# Nanobody designs against a YceI-like protein

The target was the lipid/polyisoprenoid-binding YceI-like domain-containing protein from Polyangiaceae.

Target sequence: MAELNLDPAASRLTLRTRAAGMLARLAHDLELEAKHLRGHARVEGDTWTAELQIPVESLSVAGTLRGERLDPSALSASDRGEIERRVRDEVLRGTQEVKIQASGRTRTRAEVRIVLQGAETRLSAALDTREGPGGALTVSGSCRLSLRDLKIAEIKGPLGAFKIRDDVEVRFDITLRPTST

Starting nanobody, numbered sequentially rather than by an antibody scheme: QVQLVESGGGSVQAGGSLRLSCAASGYISSIFLMGWFRQAPGKEREGVAALIVSTGETYYADSVKGRFTVSLDNAKNTVYLQMNSLKPEDTALYYCAALERRSRSLSSPGEIMYWGQGTQVTVSA

None of these binders was made or tested; all structures and binding effects are predictions.

## Design 1: S105D

What S105D did, basically, was leave predicted binding as it was. In the binder's CDR3, Ser105 had rested against target Asp79 and formed a backbone hydrogen bond to it. Aspartate lay against target His28 instead, perhaps avoiding a like charge, and binder Ile52 lost contact with target Leu26. The starting nanobody remained the current lead.

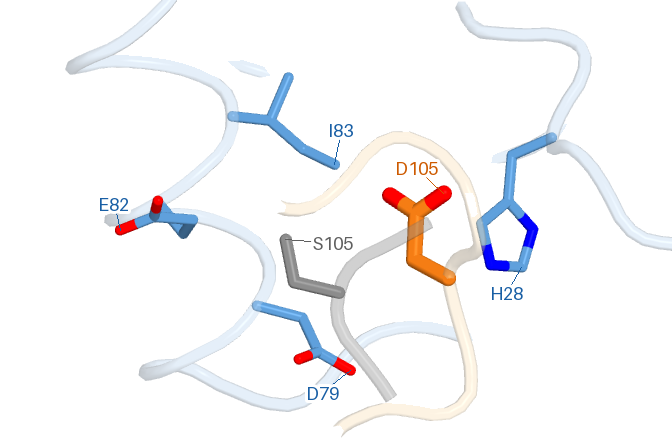
S105D near target His28, Asp79, Glu82 and Ile83, with the old side chain gray, the new one orange and target residues blue. Throughout, dashed lines are the polar contacts of just the one model drawn; the text goes by what most predictions agree on, which may be fewer bonds.

## Design 2: Y59S

The Y59S variant was predicted to lose affinity and was dropped. Tyr59 in CDR2 had covered target Leu23, Arg25 and Leu26. With serine, the binder could not be placed reliably, probably because so small a side chain cannot replace the ring's packing surface.

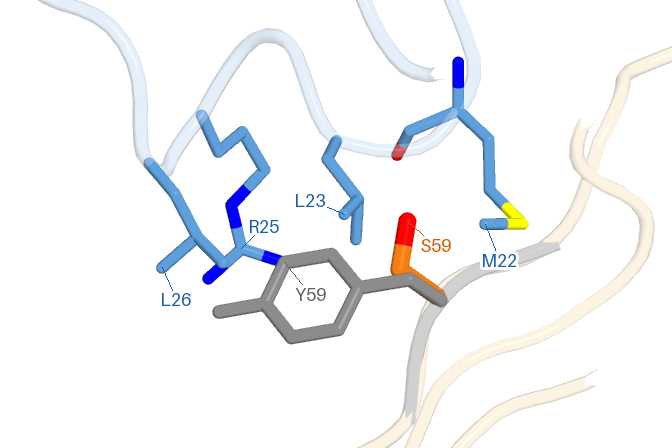
Y59S laid onto the earlier pose, near target Met22, Leu23, Arg25 and Leu26.

## Design 3: F32L

For F32L, the computed binding outlook was negative, so phenylalanine stayed. Phe32 in CDR1 had only grazed target Leu26, yet leucine left the binding geometry uncertain. That faint contact did not explain the loss.

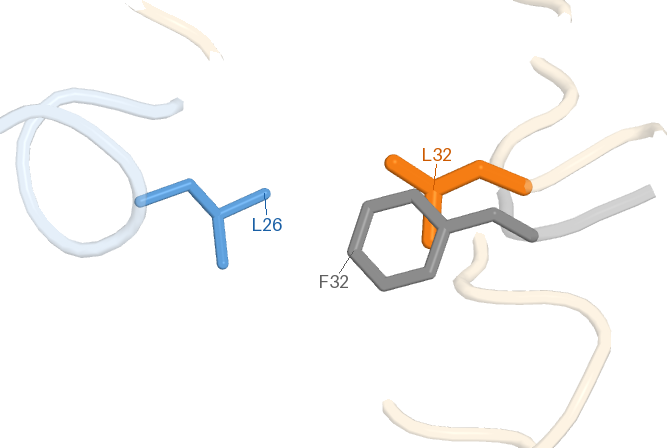
F32L beside target Leu26.

## Design 4: R104N

R104N brought essentially no change in predicted binding and was not kept. Arg104 in CDR3 had brushed target Asp79; asparagine skimmed target His28, Asp79, Glu82 and Ile83. The binder shifted, and its framework Glu44 lost a salt bridge to target Lys156, at no evident net cost.

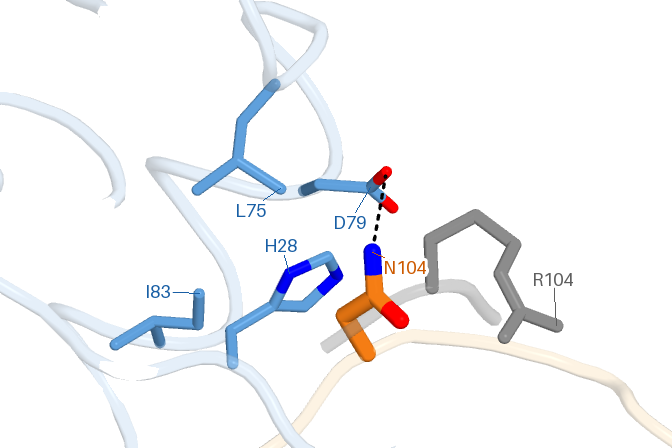
R104N, with the old binder laid onto the new pose, near target His28, Leu75, Asp79 and Ile83.

## Design 5: V53T+S107L+P109S+M113T

With V53T+S107L+P109S+M113T, modelled affinity improved over the current lead, and all four substitutions were carried forward. In CDR3, Ser107 had scarcely reached target Phe162, whereas leucine nestled against target Ile83 and Phe162 and made a backbone hydrogen bond to Arg86. Binder Thr113 packed against target Leu159, where methionine had only grazed neighboring Pro158.

Binder Ser109 lightly touched target Glu82, Arg85, Arg86 and Glu90, of which proline had brushed only Arg86. CDR2 position 53 had no stable contact either way. Elsewhere, binder Phe37 gained packing with target Met22, binder Ala97 with target Leu159, and binder Thr58 gained a backbone hydrogen bond to target Arg25, while binder Ile52 left target Leu26. Added hydrophobic burial plausibly helped, but no single substitution could be credited.

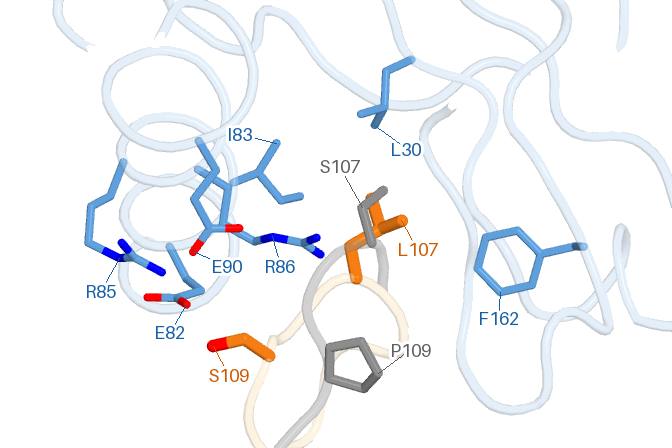
S107L and P109S among target Leu30, Glu82, Ile83, Arg85, Arg86, Glu90 and Phe162.

## Design 6: T58Y+Y59W+L106W+L107R

T58Y+Y59W+L106W+L107R gave a binder predicted to be far looser than the current lead, and was discarded. No dependable pose emerged. Binder Thr58 and Tyr59 had held the target segment around Arg25, while binder Leu106 and Leu107 had together covered target Leu26, Ile83 and Phe162. Larger rings and a new charge may have fitted these mostly nonpolar surfaces poorly.

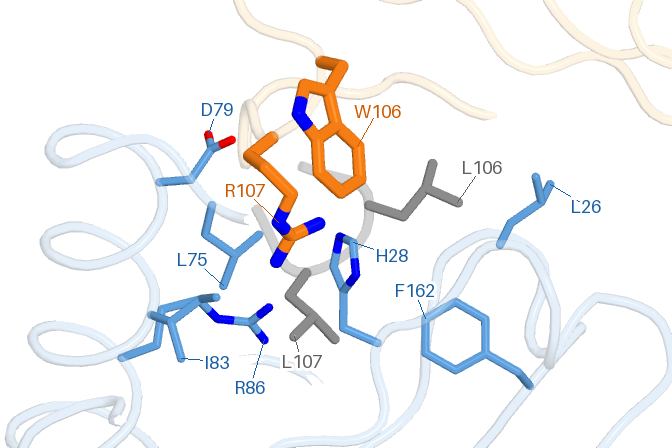
L107R and L106W laid onto the earlier pose, near target Leu26, His28, Ile83 and Phe162.

## Design 7: T55S

What T55S did was leave expected binding about where it stood. Neither side chain at this CDR2 position made steady contact with the target, so the lost methyl group probably mattered little. Threonine was retained.

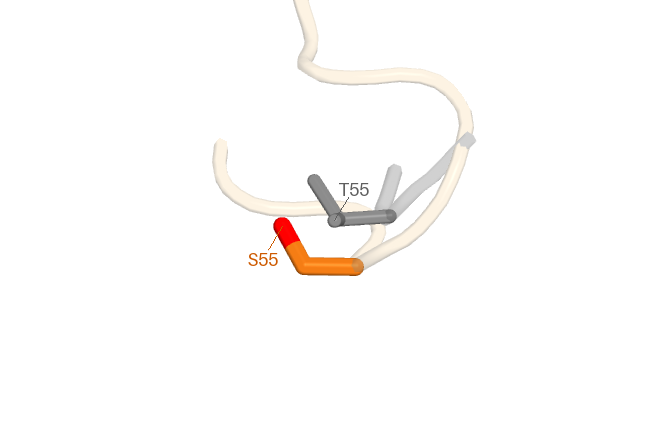
T55S, with no target residue close enough to draw.

## Design 8: L33A+Y59R+L99M+S105G

The L33A+Y59R+L99M+S105G variant was predicted to lose much of its affinity; it had no reliable placement and was dropped. Binder Leu33 and Tyr59 had both pressed on target Leu23, binder Leu99 had met target Pro158, and binder Ser105 had grazed target Asp79 and Ile83. Losing nonpolar cover around target Leu23 was a plausible cause, though the substitutions were not separated.

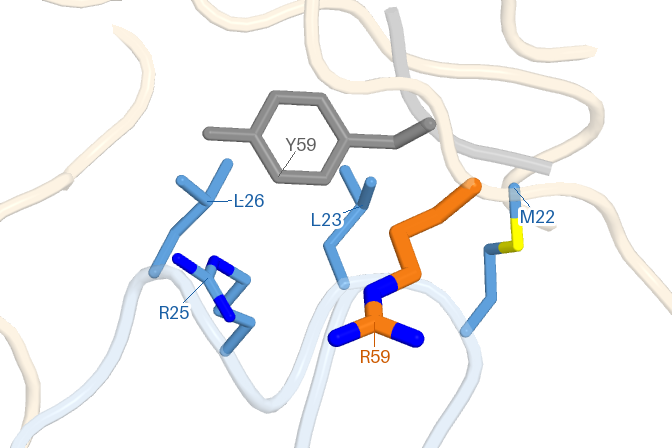
Y59R near target Met22, Leu23, Arg25 and Leu26.

## Design 9: E111H

For E111H, the predicted binding outlook was positive, and it became the current lead. Both glutamate and histidine at this CDR3 position lay against target Pro158, but a largely neutral ring may suit proline better than a carboxylate does. The benefit could also have been indirect: binder Ser105 gained packing with target Asp79 and binder Ser109 a hydrogen bond to target Arg85, although binder Thr58 lost its bond to target Arg25.

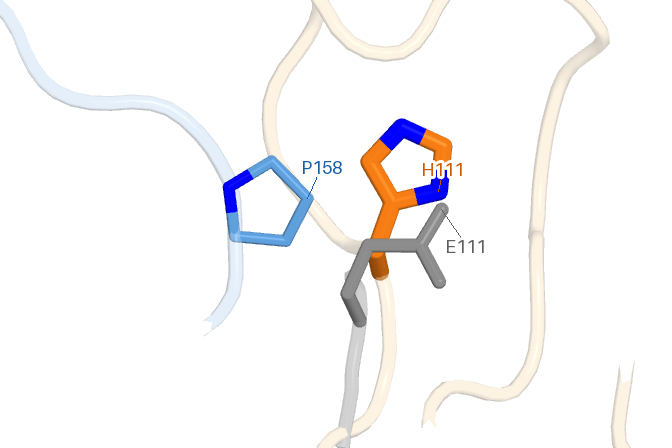
E111H beside target Pro158.

## Design 10: S108T

S108T made a better predicted binder and was carried forward. Ser108 in CDR3 had leaned on target Glu82. Threonine kept that contact and added packing with Asp79 and a backbone hydrogen bond to Arg86, both in the same helical region of the target. Its extra methyl group may have seated the loop more snugly, outweighing the loss of binder Ser109's hydrogen bond to target Arg85.

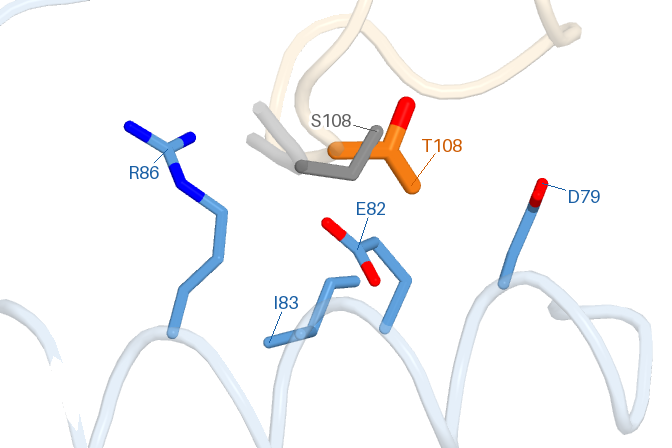
S108T near target Asp79, Glu82, Ile83 and Arg86.

## Design 11: T55S

With T55S on this newer background, modelled affinity showed no real departure from the current lead. Binder position 55 again had no lasting target contact with either side chain, and the substitution was left out.

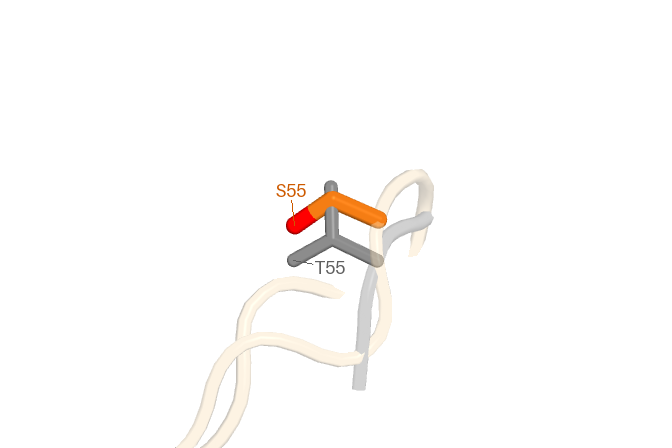
T55S, without any target residue in drawing range.

## Design 12: F32L+A50V+S103D+S105A

F32L+A50V+S103D+S105A gave a binder expected to be far looser, with no trustworthy pose, and was rejected. Binder Phe32 had by now packed against target Leu26, and binder Ala50 had skimmed target Met22 and Leu23. In CDR3, Ser103 had hydrogen-bonded to target Asp79, with Ser105 resting on the same residue. Aspartate at 103 could have repelled that acid, but F32L had already been unfavorable alone, so the cause may have been shared.

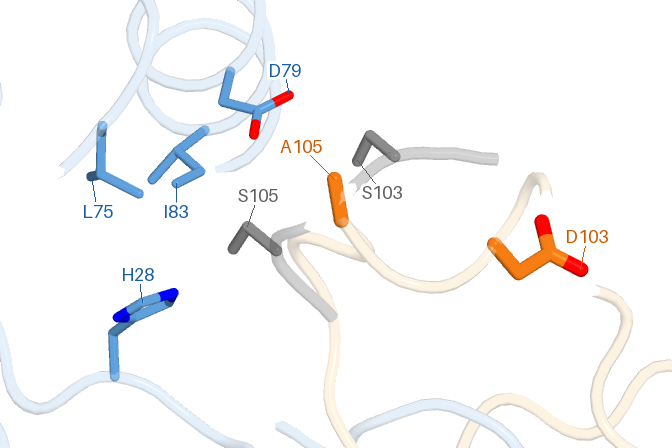
S105A and S103D laid onto the earlier pose, near target His28, Leu75, Asp79 and Ile83.

## Design 13: A98F

A98F basically left computed binding as it was, and was not adopted. Alanine and phenylalanine at this CDR3 position both merely grazed target Leu159, so the extra bulk apparently added no useful interface.

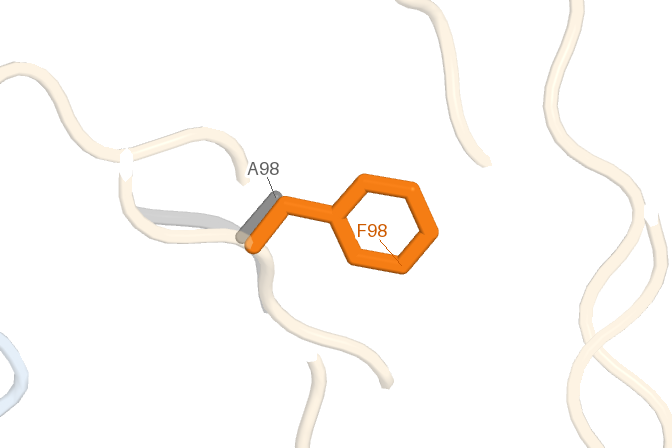
A98F, with no target residue near enough to show.

## Design 14: F32W+T58S+Y59F+T108N

The F32W+T58S+Y59F+T108N variant was predicted to lose affinity sharply and was set aside. Binder Trp32 still met target Leu26, and binder Phe59 still covered target Leu23, Arg25 and Leu26. Binder Ser58 brushed target Arg25, where threonine had no steady contact. Binder Asn108 kept target Glu82 but lost threonine's packing with target Asp79 and backbone bond to Arg86. That was the clearest loss, although the altered rings could also have contributed.

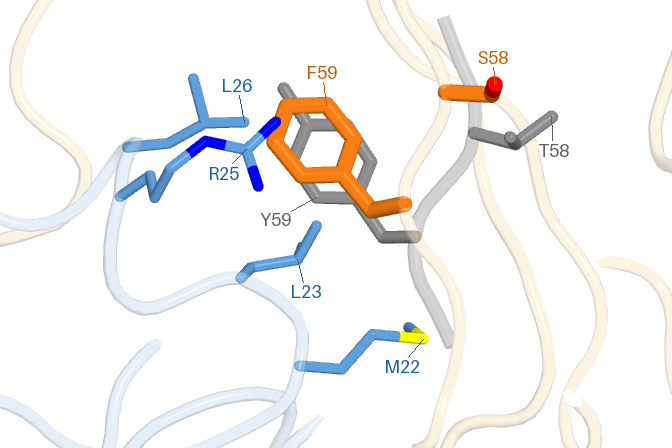
Y59F and T58S near target Met22, Leu23, Arg25 and Leu26.

## Design 15: L107E

For L107E, the modelled binding outlook was neutral, and leucine stayed. Binder Leu107 had contacted target His28, Leu30, Ile83 and Phe162. Glutamate kept all but Leu30, preserved the backbone bond to target Arg86, reached target Ala27, and hydrogen-bonded to both the backbone and side chain of target His28. These polar bonds may have offset the cost of partly burying a charge.

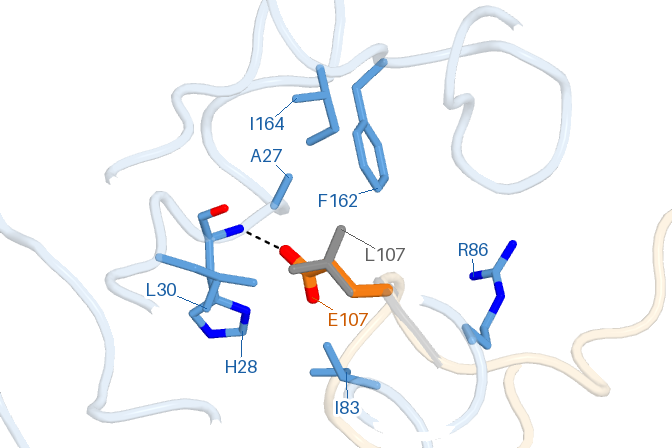
L107E among target Ala27, His28, Leu30, Ile83, Arg86 and Phe162.

## Design 16: F32E+Y59N+S105D+L107W

F32E+Y59N+S105D+L107W made a far worse predicted binder, which lacked a credible pose and was dropped. Polar residues replaced the binder's Phe32 and Tyr59, probably uncovering target Leu26, and tryptophan may have crowded the site between target His28, Ile83 and Phe162. S105D, facing target Asp79, had been neutral alone in the starting nanobody.

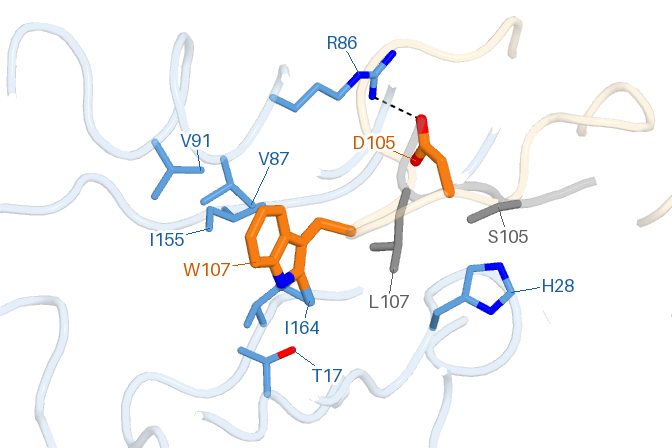
L107W and S105D near target Thr17, His28, Arg86, Val87, Val91, Ile155 and Ile164.

## Design 17: L33W+T58I+L106N+S109T

With L33W+T58I+L106N+S109T, computed affinity declined steeply from the current lead, which stood. The variant could not be positioned reliably. Binder Leu106 had bridged target Leu26, Pro158 and Phe162, a nonpolar patch unlikely to suit asparagine, and tryptophan may have overfilled binder Leu33's place against target Leu23. Binder Ser109 had hydrogen-bonded to target Glu82 and leaned on Arg86, while binder Thr58 had no stable partner. Individual effects remained unresolved.

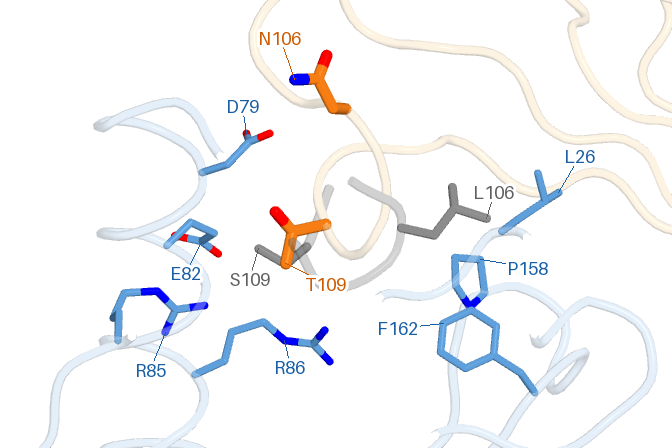
L106N and S109T laid onto the earlier pose, near target Leu26, Glu82, Arg86, Pro158 and Phe162.

## Design 18: I28T

I28T gave a binder predicted to be on par with the current lead, and was not kept. Neither residue at this CDR1 position engaged the target steadily, which probably explained the tolerance.

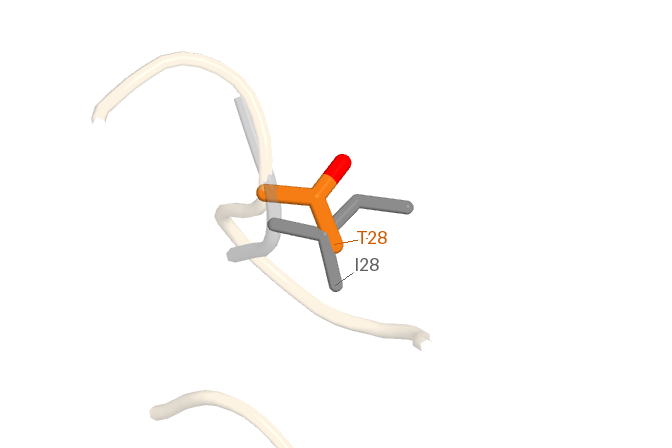
I28T, with no target residue close enough to appear.

## The final design and what the predictions favored

The best overall was design 10, carrying V53T+S107L+S108T+P109S+E111H+M113T. It was predicted to bind far better than the starting nanobody, with moderate confidence in its interface.

Final sequence: QVQLVESGGGSVQAGGSLRLSCAASGYISSIFLMGWFRQAPGKEREGVAALITSTGETYYADSVKGRFTVSLDNAKNTVYLQMNSLKPEDTALYYCAALERRSRSLLTSGHITYWGQGTQVTVSA

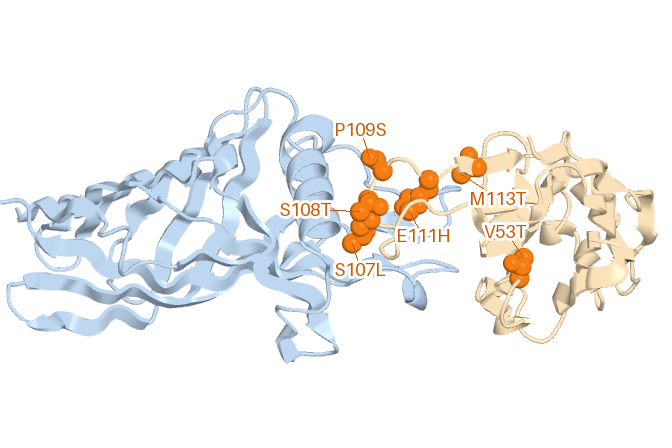
The final complex, with the target pale blue, the binder pale orange and side chains that differ from the start as orange spheres.

The predictions favored aromatic and nonpolar cover over target Leu23 and Leu26, supplied by binder Phe32, Leu33, Ile52 and Tyr59. The target's Pro158 to Phe162 stretch took similar cover from binder Phe37, Ala97, Leu99, Leu106, Thr113 and Trp115, with histidine preferred to glutamate at 111. Binder Glu44 and Glu57 added salt bridges to target Lys156 and Arg25, respectively.

Along the target's helical Asp79, Glu82 and Arg86, the models favored small hydroxyl side chains at binder positions 103, 105, 108 and 109, although only Thr108's benefit was isolated. Binder position 107 accepted leucine or glutamate, both reaching target Ile83 and Phe162.

The clearest things to avoid were shrinking binder Tyr59 to serine or Phe32 to leucine. Tryptophan at binder positions 33, 106 or 107, arginine at 107, aspartate at 103 and asparagine at 106 or 108 were suspect, but appeared only in combinations. The substitutions tried at binder positions 28, 55, 98 and 104 made little predicted difference.